Designing a minibinder against a RICIN domain-containing protein from Saccharothrix

Target sequence: MRRPFLTLAVVGGMMLALVSQSGAAIAQSGERLNADYKIRNYATDQFLDSRGTGEVYTNPYYDSRNQEWELVDPQNGAVKIRNVETGMVLDSRGTGEVYTNPDFGDSRNQLWWIGDEDGRGFKVQNVATGMYLDARDSGEVYTNPDYESNNQRWVFHYLRG

Starting binder: MSEAEESLLALISILVDNPNPPKRQIDRIKLLLNEQGVDVDEDISEEELKKVAKEFYRRVVSR

This is the structural model for those sequences.
Amino acid sequence: MRRPFLTLAVVGGMMLALVSQSGAAIAQSGERLNADYKIRNYATDQFLDSRGTGEVYTNPYYDSRNQEWELVDPQNGAVKIRNVETGMVLDSRGTGEVYTNPDFGDSRNQLWWIGDEDGRGFKVQNVATGMYLDARDSGEVYTNPDYESNNQRWVFHYLRG
Amino acid sequence: MSEAEESLLALISILVDNPNPPKRQIDRIKLLLNEQGVDVDEDISEEELKKVAKEFYRRVVSR
């Protein structure tokens, strides 16, 4: 009943072009729910923040795009976490250091699993290292092994979609 | 937007992007949807749950 024709089609603007033009609704079954978030550390109440140098830290709330993040490029349950102001993505390496870098396209160091939400926000785990995004009161951000610590819990606050 | 709605929107957006979400994540979304007055059966399929969750998401963000 829902497939009045065929075609299926996907997508976008254009690509799928070849097919019969369906009056197909713009129903994208794989449609992503794009949104910008502020990401607050549950323990410190400070917000994930970054600037054009690539430095990542937490700060008190500011009405600034430097504290706004977008979840992009989903791959197998992981995502990149892009800073809205700089366009760079959250990145980490085995040392535990966290920063943003240009999106390299295929780096697992720039992919994060976000899950385990339990009322205190999410755990955010680097795909490459297996370590979890963490922060302390000083504003320093890094990754660490999985601890039962509120410092590894991140509340995603919806801003706009 | 309430804090409960914000948390649920974040869970929904992340669920949509996860092809094999952990059972705990699925169960939490069902719980929170029911608390918001969206009745979902415990036996709802993952495909239908995502559809229901997306409808909730869009309704809330479009207010």

Every structure here comes from a model, and every effect on binding is predicted from those modelled interfaces, not measured.

What happens if we make I14->V in the binder's first helix and R24->I in its second? The predicted effect is strongly negative. I14 rests against the target's I114 and F122, and R24 forms a salt bridge with the target's D116. Valine shortens the hydrophobic side chain and isoleucine removes the charge. The variant cannot be placed reliably on the target, and either change could be responsible. The starting design remains the current lead.

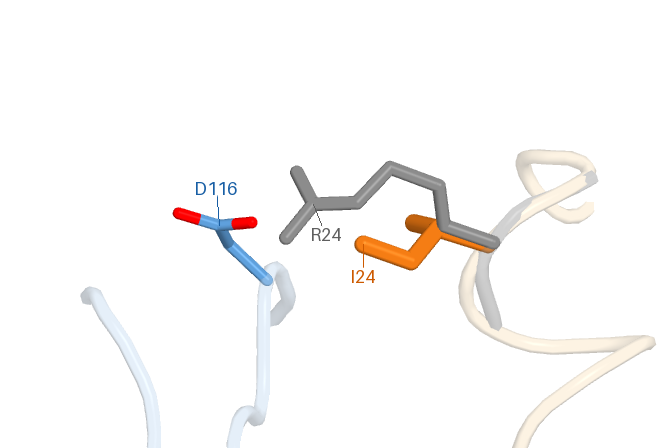
R24->I beside the target's D116, with the old side chain in gray, the new one in orange and target residues in blue. Each close-up shows one of several predicted models, with close polar atoms joined by dashes; the discussion ignores those that don't recur across predictions.

How about P19->A, in the loop after the first helix? This is predicted to be harmless, though no improvement, so it is not kept. The proline touches the target's N76, while alanine finds no lasting partner. The binder's V16 also leaves the target's L33, and its N18 leaves the target's G77. Apparently this edge of the interface has some give.

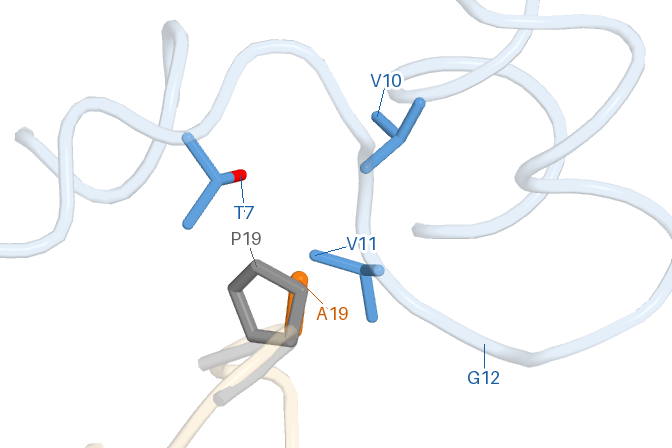
P19->A, shown with the target's T7, V10, V11 and G12.

What does I12->R do in the first helix? It makes a much poorer predicted binder. I12 only grazes the target's L33, so lost contact hardly explains why the model no longer settles on a binding position. The isoleucine may support the binder's own fold, or its surroundings may be too hydrophobic for a charge.

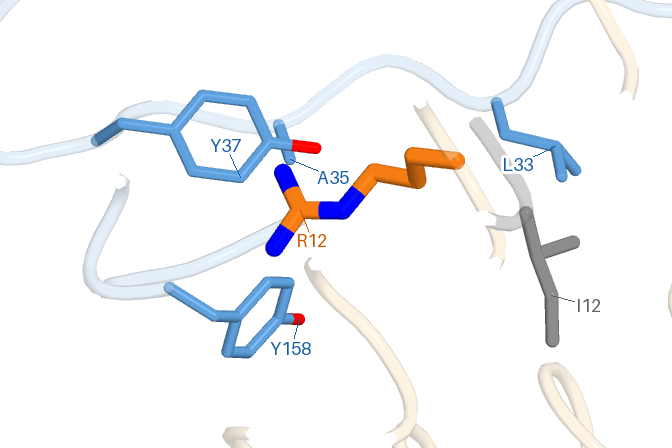
I12->R near the target's L33, A35, Y37 and Y158.

Suppose we pair S13->G in the first helix with R24->V in the second? Together they are predicted to be harmful. Glycine lacks the hydroxyl with which S13 hydrogen bonds to the target's Y37, and it tends to loosen helices. Valine cannot form a salt bridge with the target's D116. With the placement uncertain and both changes present, we cannot divide the blame.

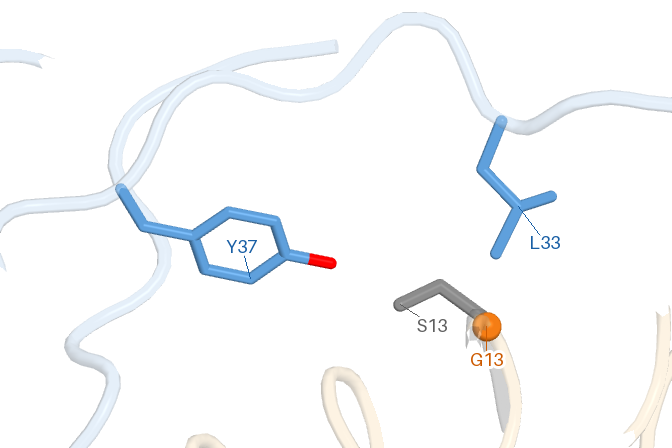
S13->G with the target's L33 and Y37.

And R28->K, in the second helix? The predicted effect is negative. R28 forms a salt bridge with the target's E117 and lies against its D118. Lysine keeps the positive charge, yet the modelled complex becomes unreliable. This acidic loop may prefer arginine's broad, flat guanidinium group, which can donate hydrogen bonds in several directions.

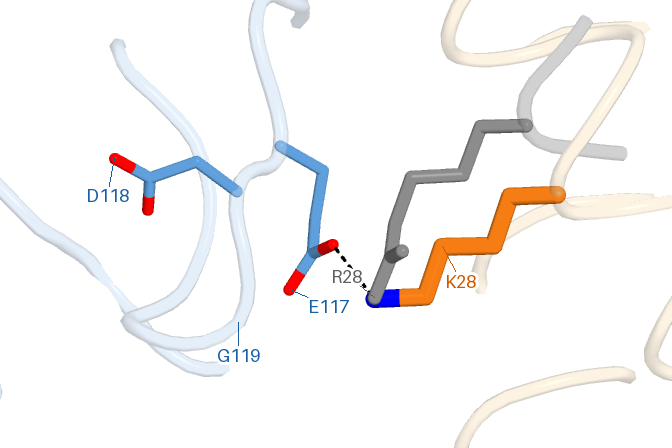
R28->K at the target's E117, D118 and G119.

What follows from M1->H at the binder's tip together with I14->A? The pair is predicted to be very harmful. M1 lies on the target's Y158, and histidine is more polar and less flexible. Alanine removes most of the side chain that meets the target's I114 and F122. No dependable complex emerges. Both trials that shrink position 14 fare badly, which suggests its bulk matters, although each includes another change.

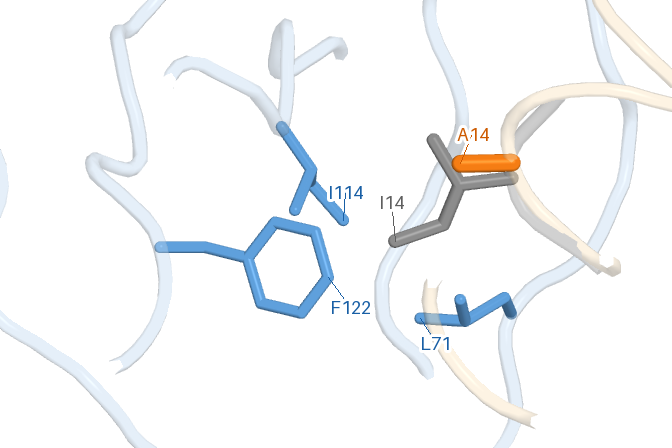
I14->A facing the target's L71, I114 and F122.

How does the binder take I12->F with N18->L, just past the first helix? It becomes a far poorer predicted binder, with no clear position on the target. Phenylalanine puts a rigid ring where isoleucine had scant contact with the target's L33. Leucine replaces a polar amide lying against the target's G77. Crowding at 12 and lost polarity at 18 are both plausible causes.

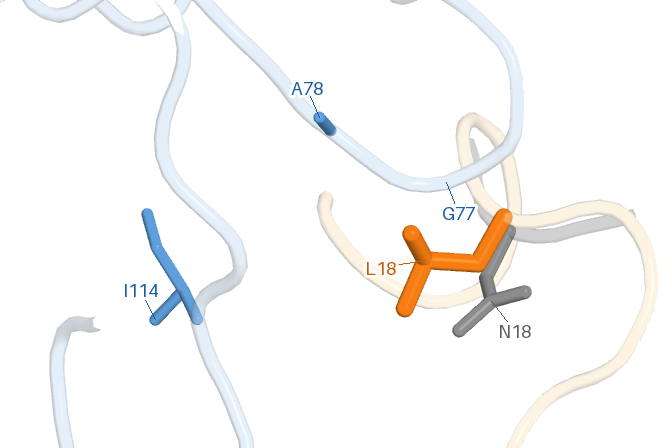
N18->L near the target's G77, A78 and I114.

What if R28->K is combined with V61->K in the third helix? Here the predicted effect is strongly negative, a larger drop than with R28->K alone. Besides altering the partner of the target's E117, this puts a charge where valine sits against the ring of the target's Y158. The binding position is again uncertain, but the comparison suggests that lysine at 61 adds a cost of its own.

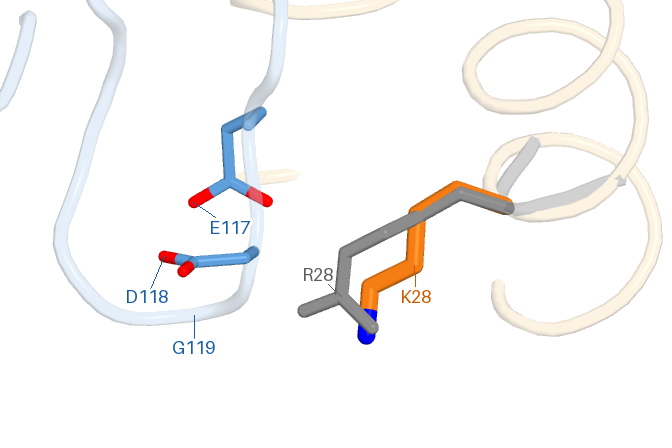
R28->K alongside the target's E117, D118 and G119.

Where does I14->Y take us? The change is predicted to be very harmful, and the model cannot seat the variant convincingly. A large ring with a polar hydroxyl now occupies the position facing the target's I114 and F122. Taken with the valine and alanine trials, this suggests a snug hydrophobic site suited to isoleucine's size and shape.

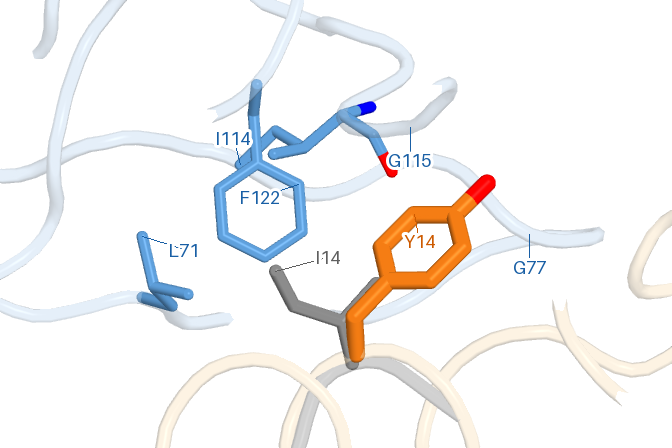
I14->Y among the target's L71, G77, I114, G115 and F122.

What do we get from P19->H with R58->Y in the third helix? The predicted effect is about neutral, and the current lead stays. Histidine only brushes the target's N76 and G77. Tyrosine gives up arginine's salt bridge with the target's E31 and leans on its L33 instead. The binder shifts, bringing I14 against the target's Y37 and F156, and L15 against its F122. Meanwhile the binder's A10, D17 and N18 lose the target's F122, P74 and G77, respectively. Gains and losses seem to cancel.

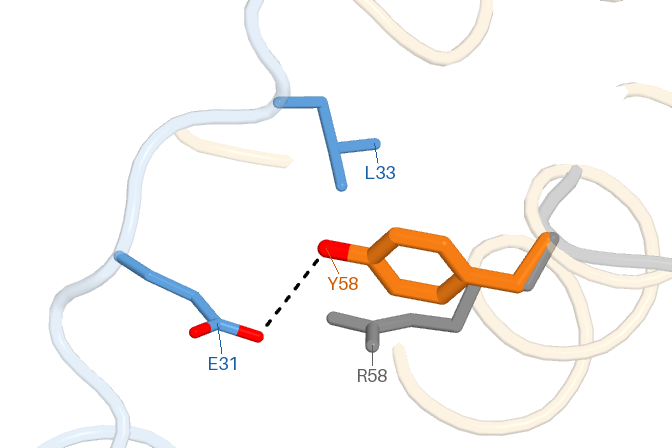
R58->Y with the target's E31 and L33.

Now, what about L11->H in the first helix with V61->I? The result is a poorer predicted binder whose placement is doubtful. L11 covers the target's F122, a hydrophobic surface that should suit leucine better than polar histidine. Isoleucine adds a little bulk beside the target's Y158. The histidine is the more drastic change chemically, but this trial does not isolate it.

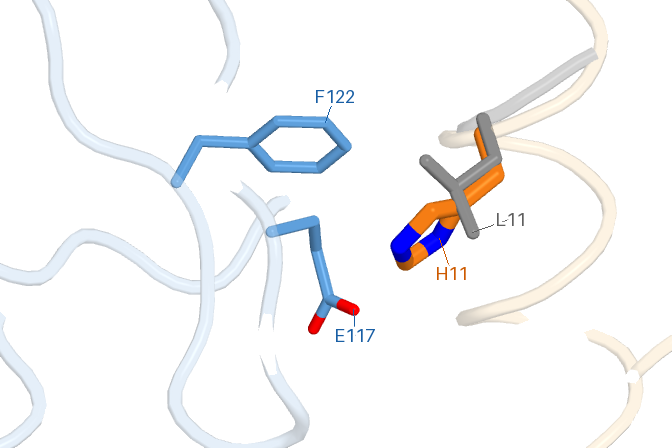
L11->H next to the target's E117 and F122.

What comes of D17->N in the first helix and Y57->W in the third? The predicted effect is positive, and this variant becomes the current lead. The partners stay the same: binder position 17 meets the target's P74, and position 57 meets its L33. Asparagine removes a negative charge next to a nonpolar proline, while tryptophan offers the leucine a broader ring. Either could help, and the gain comes even though the binder's I14 slips off the target's F122.

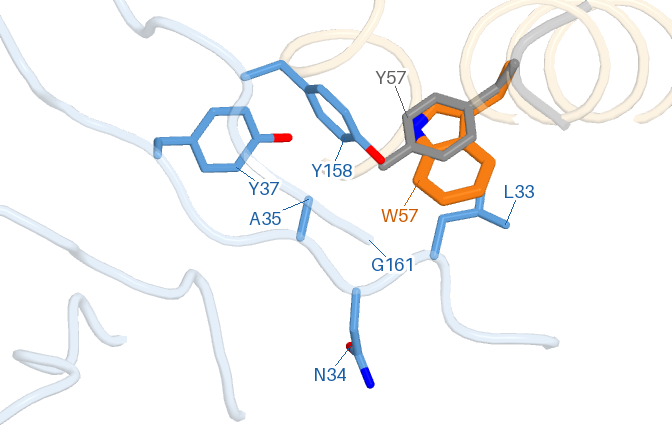
Y57->W with the target's L33, N34, A35, Y37, Y158 and G161.

With those changes in place, what does S13->E do? It gives a much better predicted binder and is carried forward. In the design it replaces, serine hydrogen bonds to the backbone of the target's L33. Glutamate reaches further, lying along the target's L33, N34 and L71 and hydrogen bonding to its A35 backbone and Y37. The binder's W57 also gains contact with the target's A35 and Y158. The longer side chain probably fills space that serine leaves open, while finding donors for its carboxylate.

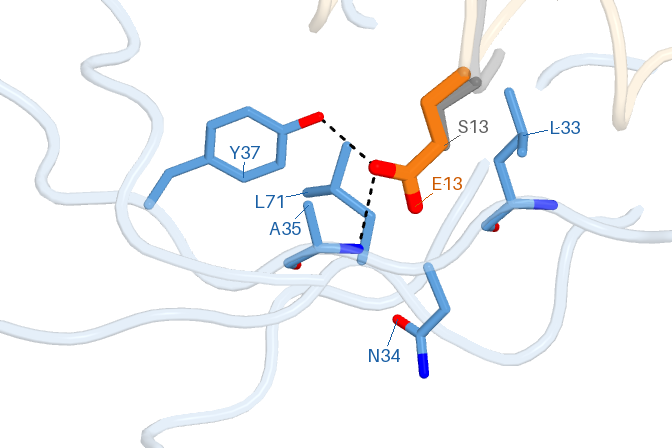
S13->E among the target's L33, N34, A35, Y37 and L71.

How does V61->K fare alone on this background? It is predicted to be harmful, so valine stays. Lysine leaves the target's Y158 for its terminal G161, where it hydrogen bonds to the backbone. Elsewhere, the binder's E6 touches the target's Y158 and its R24 regains the salt bridge to the target's D116. These additions apparently do not make up for valine's hydrophobic contact, in keeping with the earlier lysine trial.

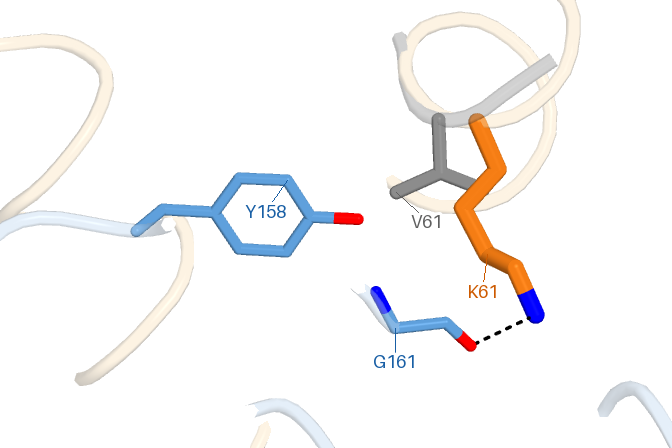
V61->K with the target's Y158 and G161.

What is the effect of N18->Q? The prediction is negative. Asparagine sits against the target's G77, whereas glutamine, one carbon longer, touches its P74 and hydrogen bonds to the backbone of its N76 and G77. That sounds attractive, but the binder's E13 loses contact with the target's L71. Accommodating the longer amide may disturb a more valuable fit nearby.

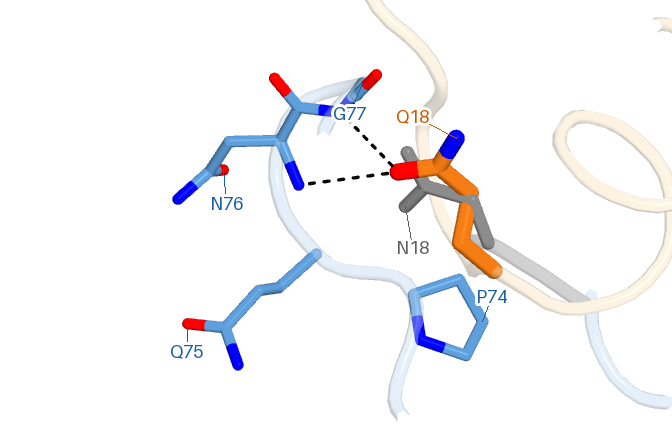
N18->Q along the target's P74, Q75, N76 and G77.

What if the first helix receives both S7->Q and L9->F? We get a much poorer predicted binder. Glutamine keeps serine's contact with the target's E117, extends to its V155 and F156, and hydrogen bonds to the F156 backbone. Phenylalanine rests on the target's Y158, as leucine did. However, the binder's R28 loses its hydrogen bond to the target's E117 backbone, and V61 comes off the target's Y158. The added bulk, from either change or both, may wedge the other helices away.

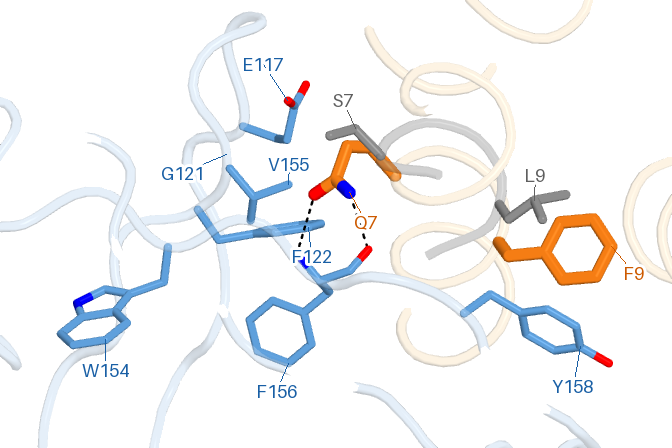
S7->Q and L9->F with the target's E117, F122, V155, F156 and Y158.

And how do I12->E and R58->S turn out together? They are predicted to be very harmful. Neither new side chain holds a steady contact, so the light touch on the target's L33 and the salt bridge with its E31 both disappear. The binder's R24 pairs with the target's D116 again, without rescuing the design. Position 58 lost its charge at little cost in the tyrosine trial, whereas every variant replacing I12 fares badly. That casts suspicion on I12->E, though serine also lacks tyrosine's compensating bulk.

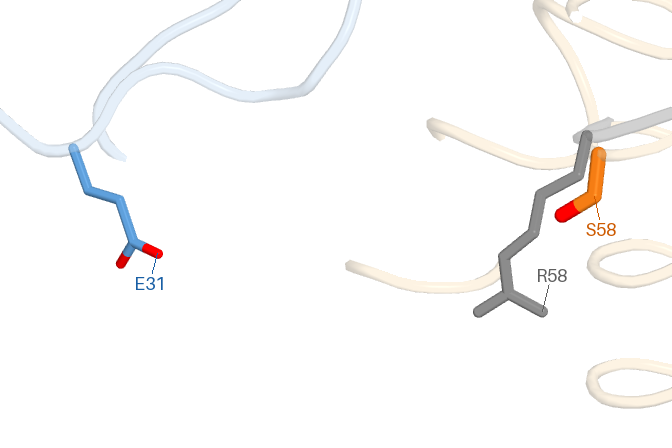
R58->S opposite the target's E31.

The best design overall carries S13->E, D17->N and Y57->W. It is a far better predicted binder than the start, and its interface is modelled with confidence.

Final binder: MSEAEESLLALIEILVNNPNPPKRQIDRIKLLLNEQGVDVDEDISEEELKKVAKEFWRRVVSR

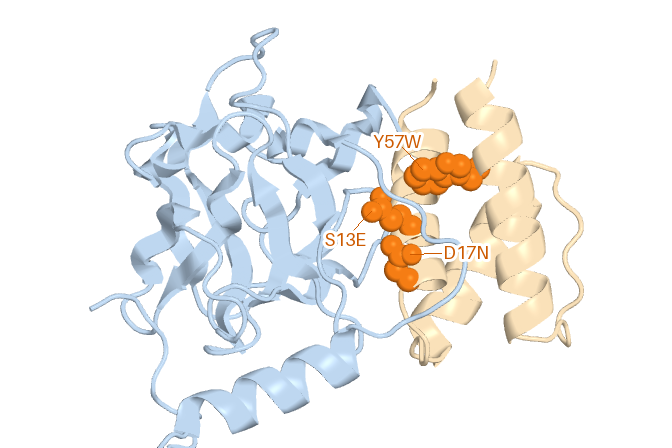
The whole final complex, with the target in pale blue, the binder in pale orange and the side chains that differ from the start as orange spheres.

So what does this target want from a binder? The predictions favor a first helix that lays A10, L11 and I14 across the hydrophobic surface formed by the target's Y37, I114, F122 and F156. Beside them, glutamate at binder position 13 gives the clearest gain from a single change, reaching the target's A35 backbone and Y37. Asparagine at 17 and tryptophan at 57 are favored as a pair, both meeting the target's L33 in the final model. The binder's M1, L9, W57 and V61 gather around the target's Y158, where nonpolar side chains appear to fit best.

Around this center, the predictions favor arginine at binder position 28 for the target's E117 and D118, and asparagine at 18 against its G77. The final model also pairs the binder's R58 with the target's E31 and its E3 with the target's R40, while E6 hydrogen bonds to the target's H157. Binder position 19 looks tolerant.

The predictions argue against replacing the binder's I12, resizing I14, putting lysine at 28 or 61, lengthening N18, or enlarging 7 and 9 together. Extra hydrogen bonds are not enough by themselves: the predictions favor new contacts that leave the neighboring ones in place.